# Nanobody mutations against a DUF5615 domain-containing protein

Target, a bacterial DUF5615 domain-containing protein: MASMSDFIVYLDECLDSDKLIALLKREGWAVISPRDVGTLGRSDANHLEFCAQHGYSLLTADPDDFLALHRQWQAQGRKHSGILAVYAERDLSKNMSDHDIVQAIKKLLASGVPIADQFIVLNHWR

Starting nanobody, numbered sequentially along the chain: QVQLQESGGGLVQAGGSLRLSCAASGSVGSIYQMGWYRQAPGKQREFVAISRGEMINYAGSVKGRFTISRDNAKNTVYLQMNSLEPEDTAVYYCNVIDRSSIYWGQGTQVTVSA

Backbone model:
Amino acid sequence: MASMSDFIVYLDECLDSDKLIALLKREGWAVISPRDVGTLGRSDANHLEFCAQHGYSLLTADPDDFLALHRQWQAQGRKHSGILAVYAERDLSKNMSDHDIVQAIKKLLASGVPIADQFIVLNHWR
Amino acid sequence: QVQLQESGGGLVQAGGSLRLSCAASGSVGSIYQMGWYRQAPGKQREFVAISRGEMINYAGSVKGRFTISRDNAKNTVYLQMNSLEPEDTAVYYCNVIDRSSIYWGQGTQVTVSA
């Protein structure tokens, strides 16, 4: 079971905002951005590889490319430390806010559901 | 605040060895993760090695040649670099996560001549 002290979140470039970072850090989680570690502008595959090398869970609002990578990695027997996906809703008023994202992660971590090697749709954890 | 000081860089011929050190000082709390990165001229910074708890991992290009180790009593991380190649030439940076904060060292130059 992953503990909150072992959870390190890596933000996809689309979510690299000061507001979201602050909310995530308030929970006591280390938050890694591409700017912090020199991966800004790299491919999605490079971001996932970096996360796997470091044991970081990748948080993305651009989920379809990462779903494709996840499936490719499964077929190859490659492991990662979790992909946390946020999908846009058909009804814009139902899109996850930054607060919704943080709450969904809290619920996920409290549940004991494994994050490692999983593609998890955070919208389902609201 | 935490300060990081790398040392041990230098000029070495291909096939040689170097040992890098990075000591953390200042208001050191609970160092969670320590690692090494490098940046060659005109290239992006790249991952070399990481130590977090029992987890140790390496970039594929250095696996089997480089070894990361820690001395937690001294808040120091080491990188033993064996079988050095010219493509290992770079500025090597240490990186530390202390609680939720990320710290970088100033870097130490490693130059491997043919």

None of these binders has been made or assayed; all structures and effects on binding are computed predictions.

## CDR3 and CDR2

The first mutant combines R99D and I102T in CDR3, and the calculation strongly disfavors it. In the starting design, binder Arg99 only grazes target Ala30, while binder Ile102 rests against target Ile32 and Asp36. The mutant cannot be placed reliably on the target. A smaller, more polar residue at 102 or the charge reversal at 99 could be responsible, but their effects cannot be separated. The starting design remains the incumbent, the design on which the next mutant is built.

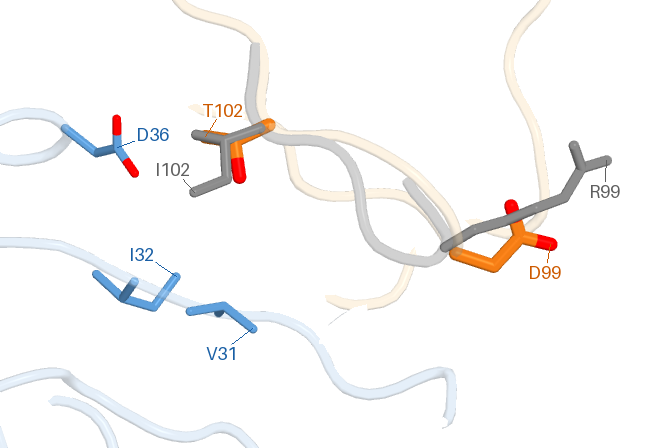
R99D and I102T laid onto the earlier design's pose, with old side chains gray, new ones orange, and target Val31, Ile32 and Asp36 blue. Dashes in these pictures mark polar contacts in a single prediction; the discussion ignores those that don't recur across predictions.

I50T with R52L, in CDR2, ranks far lower than the incumbent. Binder Ile50 lies against target His54, and binder Arg52 contacts target Ile8 while hydrogen bonding to the backbone of His54 and Gly55. No dependable binding mode emerges for the mutant. A leucine side chain cannot make those hydrogen bonds and threonine offers less nonpolar surface, so either mutation may contribute.

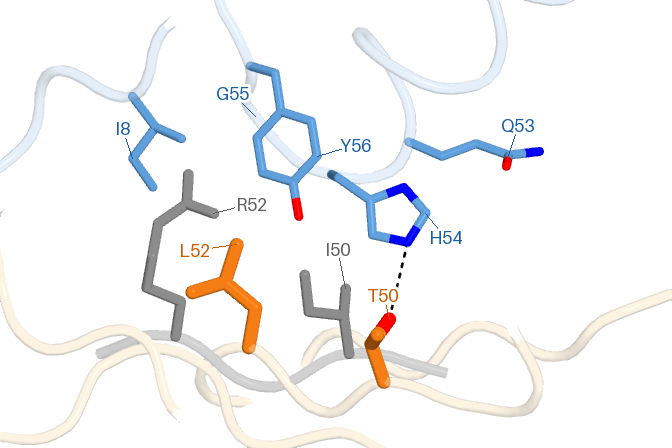
I50T and R52L beside target Ile8, Gln53, His54, Gly55 and Tyr56.

A59E, at the far end of CDR2, is predicted to be beneficial and becomes the incumbent. Neither alanine nor glutamate makes a lasting target contact here. The differences lie in the binder's framework: Tyr37 trades its packing against target His54 for Val37, and Gln44 leaves target Arg42 to meet Gly38 and hydrogen bond to the Leu40 backbone. The benefit may be indirect, since contacts at position 59 do not explain it.

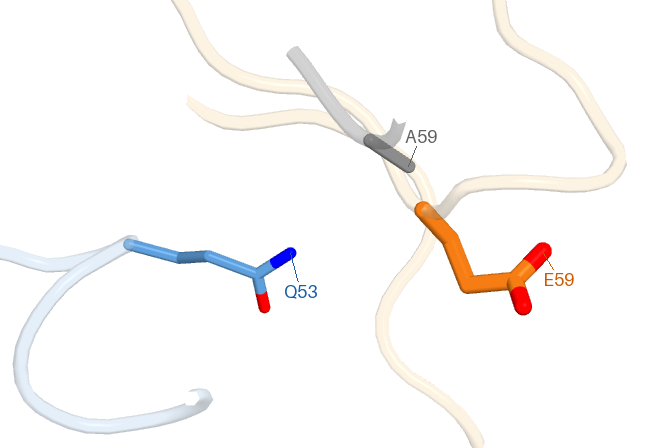
A59E shown with target Gln53.

The calculation disfavors R52T in CDR2. In the incumbent, binder Arg52 hydrogen bonds to the target backbone at Asp6, His54 and Gly55 and leans on Ile8. Threonine holds none of these contacts, probably because it is too short to reach. New hydrogen bonds from binder Gln33 and Arg45 to the backbone of target His54 and Asp36, respectively, apparently do not make up the loss.

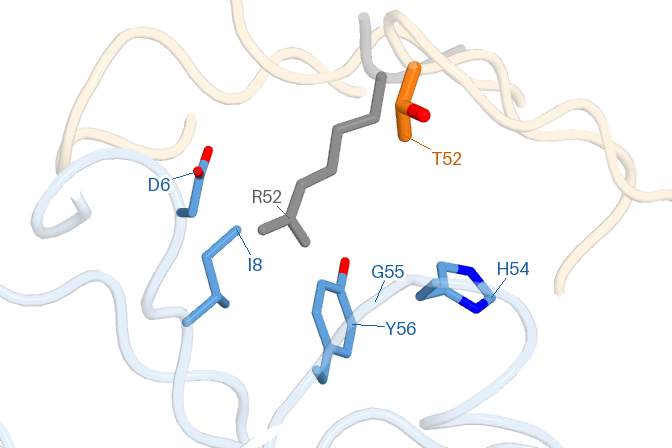
R52T with target Asp6, Ile8, His54, Gly55 and Tyr56.

I50P, also in CDR2, is predicted to be highly deleterious. It removes the isoleucine that sits against target His54, and the model finds no convincing placement for the binder. Proline lacks a backbone NH and restricts backbone angles, so it may also distort the strand leading to binder Arg52.

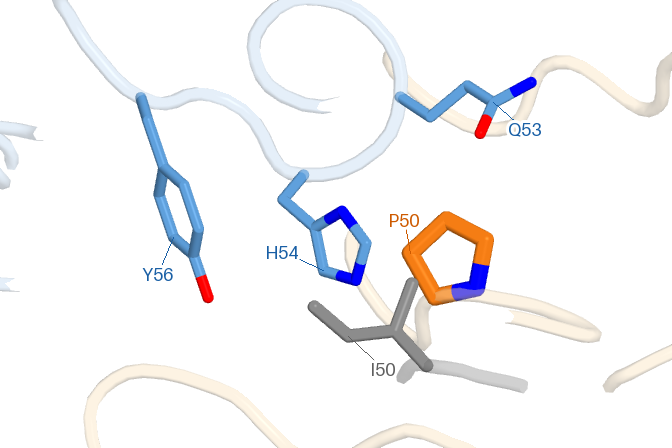
I50P near target Gln53, His54 and Tyr56.

With S100K in CDR3, the design ranks much lower. Binder Ser100 nestles against the target loop at Gly28 and Trp29, whereas lysine keeps only the Gly28 contact. A long side chain may fit poorly so close to the loop, and its positive charge may be unwelcome near target Lys25.

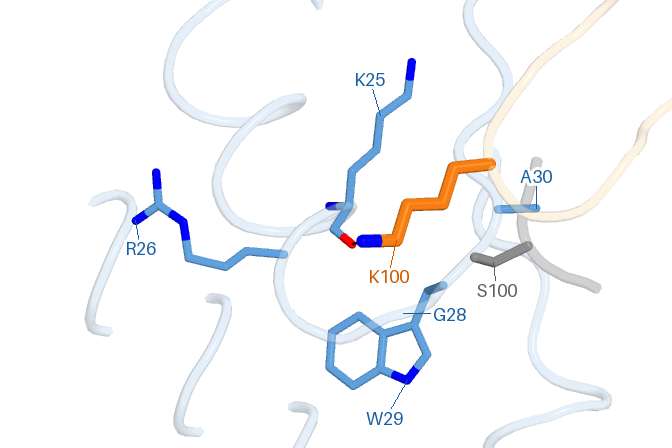
S100K with target Lys25, Arg26, Gly28, Trp29 and Ala30.

I102P, further along CDR3, is predicted to destabilize the complex severely. Binder Ile102 makes a hydrophobic contact with target Ile32 in the incumbent, while the proline mutant has no trustworthy pose. The constrained backbone may keep CDR3 from adopting a suitable shape.

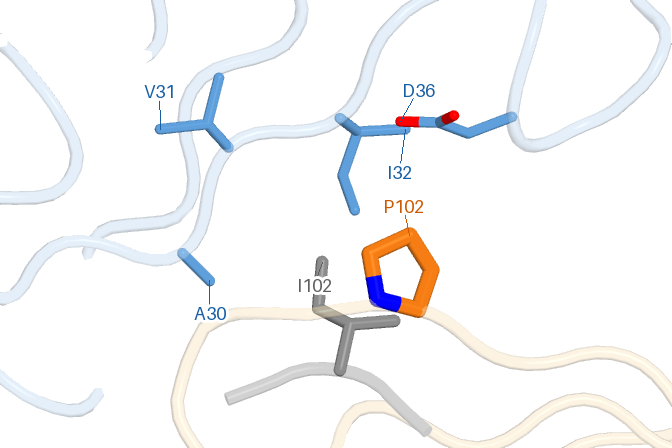
I102P beside target Ala30, Val31, Ile32 and Asp36.

Pairing M55L in CDR2 with S101D in CDR3 is predicted to be harmful. Binder Met55 rests on target His54, but the shorter, branched leucine only brushes His54 and Gly55. Binder Ser101 has no persistent partner, and aspartate scarcely reaches target Lys25, forming no salt bridge. Elsewhere, binder Gln44 returns from target Gly38 to Arg42, and binder Gln33 and Tyr37 lose their packing against target Tyr56 and Val37. Looser packing is a plausible cause, though neither mutation can be singled out.

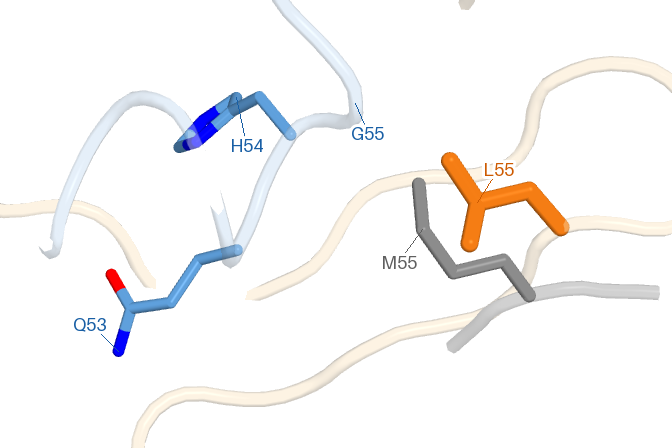
M55L with target Gln53, His54 and Gly55.

## CDR1 and the neighboring loops

S30R and Y32L, both in CDR1, are together favored by the calculation and join A59E in the incumbent. Binder Ser30 has no stable contact, whereas arginine hydrogen bonds to target Ser5 and forms a salt bridge with Asp6. Binder Leu32 keeps the contact that tyrosine makes with target Ile8. Binder Ile97 now meets that same isoleucine, and binder Met55 gains target Gly55. The new charge pair is an appealing explanation, but the smaller residue at 32 may matter too.

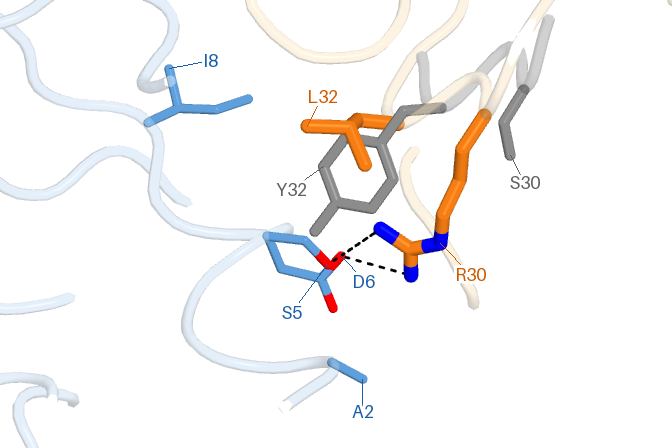
S30R and Y32L with target Ala2, Ser5, Asp6 and Ile8.

S100T in CDR3 ranks lower than this new incumbent. Serine's packing against target Gly28 and Trp29 gives way to a hydrogen bond from the threonine backbone to target Lys25. Binder Ile97 also moves from target Ile8 to Ile32, and binder Asn57 loses its packing against target Gln53. The added methyl group seems enough to change how the loop sits.

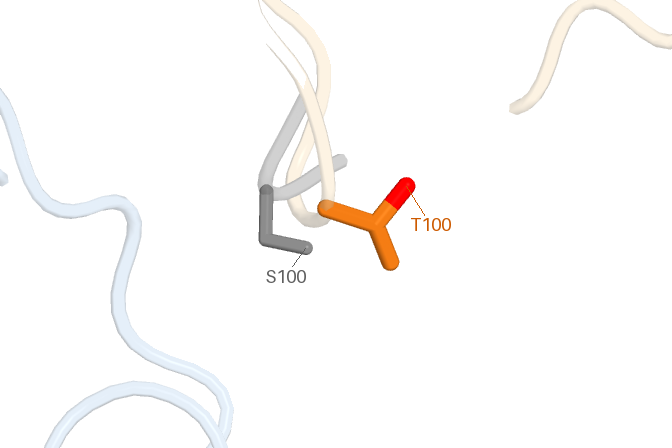
S100T, with the old binder laid onto the new pose and no target residue close enough to be drawn.

The CDR2 mutation R52S is predicted to destabilize the complex. Serine only skims target His54, giving up arginine's contact with target Ile8 and its hydrogen bonds to the backbone of Asp6, His54 and Gly55. As with threonine, binder Gln33 picks up a bond to the target His54 backbone. Both results suggest that a short polar group cannot replace arginine's reach and spread of hydrogen bond donors.

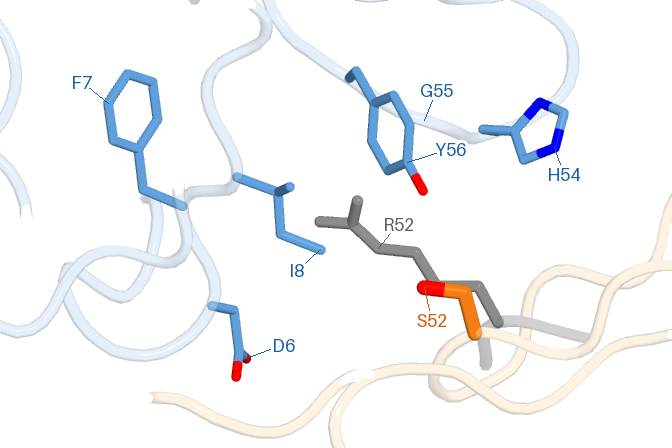
R52S with target Asp6, Phe7, Ile8, His54, Gly55 and Tyr56.

## CDR3 and the target surface around Ala30 and Ile8

R99G in CDR3 is predicted to be helpful, and the incumbent takes it up. Binder Arg99 makes only glancing contact with target Ala30, and glycine touches target Gly28 and Ala30 just as lightly, so the contacts do not account for the gain. Glycine may let the loop turn more easily, or simply remove a bulky, charged group that has no partner.

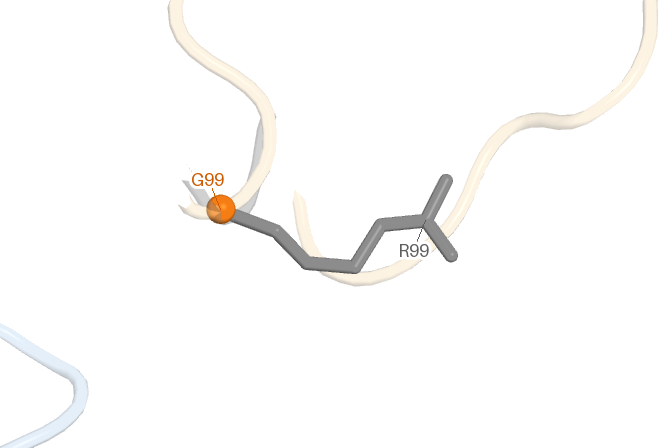
R99G, with no target residue near enough to be drawn.

I102P, now tried alongside Gly99, is strongly disfavored by the calculation. In this incumbent, binder Ile102 contacts target Ala30, and proline instead lies against target Ile32 and Asp36. The framework gains contacts with target His54 and Arg42, but binder Arg30 loses its salt bridge to target Asp6 and binder Leu32 leaves target Ile8. Proline appears to shift the whole binder at the expense of CDR1.

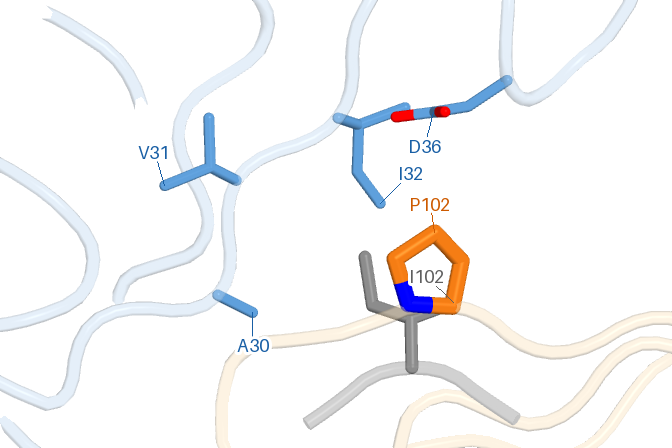
I102P shown with target Ala30, Val31, Ile32 and Asp36.

On the Gly99 background, S100T is predicted to be deleterious. Threonine keeps serine's contacts with target Gly28 and Trp29 and adds Lys25, so lost local packing is not the explanation. However, binder Met55 loses target Gln53, and binder Ile97 again loses target Ile8. Accommodating the branched side chain may carry a cost elsewhere in the interface.

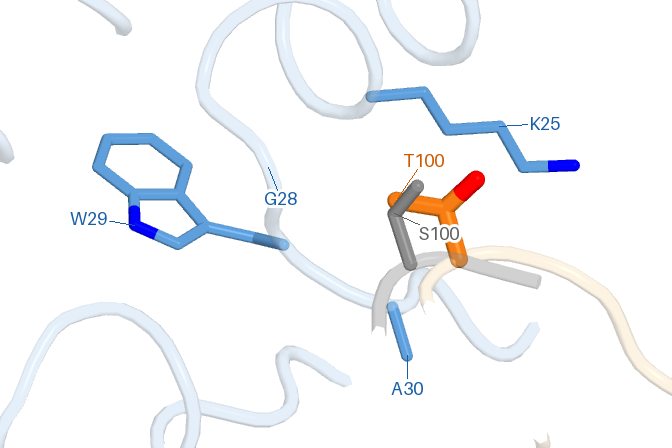
S100T beside target Lys25, Gly28, Trp29 and Ala30.

I97S, at the base of CDR3, ranks far below the incumbent. Binder Ile97 packs against target Ile8, while serine only just reaches target Ile8 and Ala30. Binder Arg52 also loses target Ile8, and binder Ser100 parts from target Gly28 and Trp29. A backbone hydrogen bond appears between binder Gly99 and target Ala30, but it seems a poor exchange for hydrophobic packing that may support the neighboring contacts.

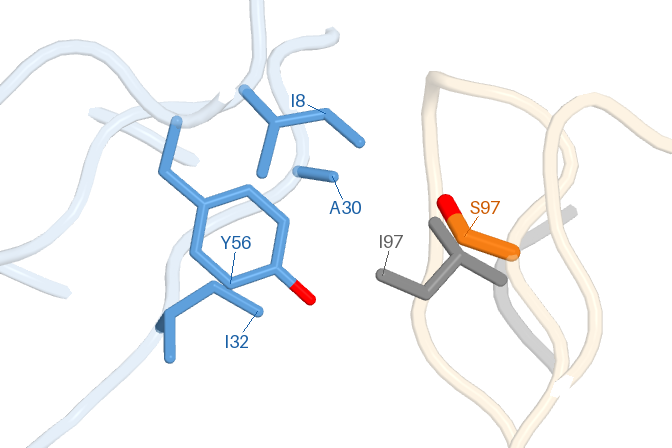
I97S with target Ile8, Ala30, Ile32 and Tyr56.

The combination of L32M in CDR1 and S100P in CDR3 is predicted to be neutral, and the incumbent stays. Methionine contacts target Asp6 and Ile8 just as leucine does, as befits a similar nonpolar side chain. Proline keeps serine's contact with target Gly28 but loses Trp29. Its compact ring may be tolerated at this point in the loop, although the two mutations could also offset each other.

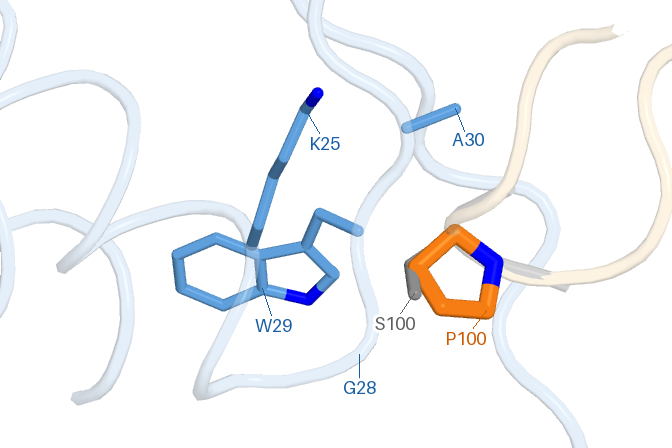
S100P with target Lys25, Gly28, Trp29 and Ala30.

## The whole interface

The best design carries S30R, Y32L, A59E and R99G. It ranks far higher than the starting nanobody, and its interface is predicted with confidence.

Final sequence: QVQLQESGGGLVQAGGSLRLSCAASGSVGRILQMGWYRQAPGKQREFVAISRGEMINYEGSVKGRFTISRDNAKNTVYLQMNSLEPEDTAVYYCNVIDGSSIYWGQGTQVTVSA

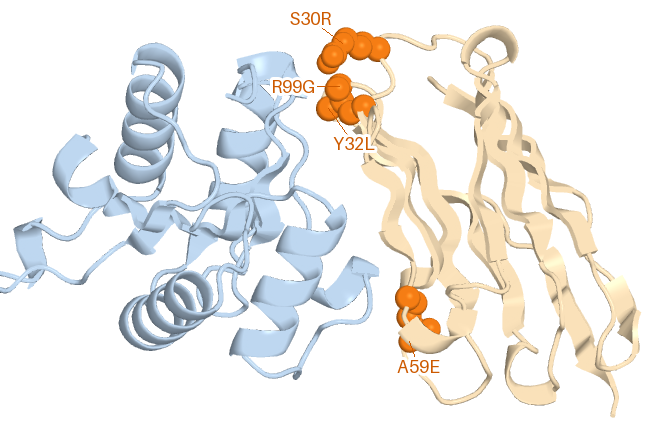
The final complex, with the target pale blue, the binder pale orange and the side chains that differ from the start as orange spheres.

The predictions favor a binder that surrounds target Ile8 with nonpolar surface, supplied here by Leu32, Ile97 and the long side chain of Arg52. That arginine also ties together the target backbone at Asp6, His54 and Gly55. Arginine at binder position 30, favored in combination with Leu32, complements target Asp6.

Around target Gln53 and His54, the modelled interface uses aromatic and aliphatic packing from binder Phe47, Ile50 and Met55, with hydrogen bonds from Tyr37 and Asn57. Binder Gln33 bonds to target Tyr56, while framework Gln44, Arg45 and Trp104 cover the target stretch from Asp36 to Leu40. Of these positions only 50 and 55 are probed by mutation, so the case for the others rests on their modelled contacts.

In CDR3, the calculation prefers glycine to arginine at 99, a compact residue such as serine at 100, and isoleucine at 102. It also favors glutamate at 59 in CDR2, without a direct contact. It disfavors short polar residues at 52 or 97, lysine or threonine at 100, and proline at 50 or 102.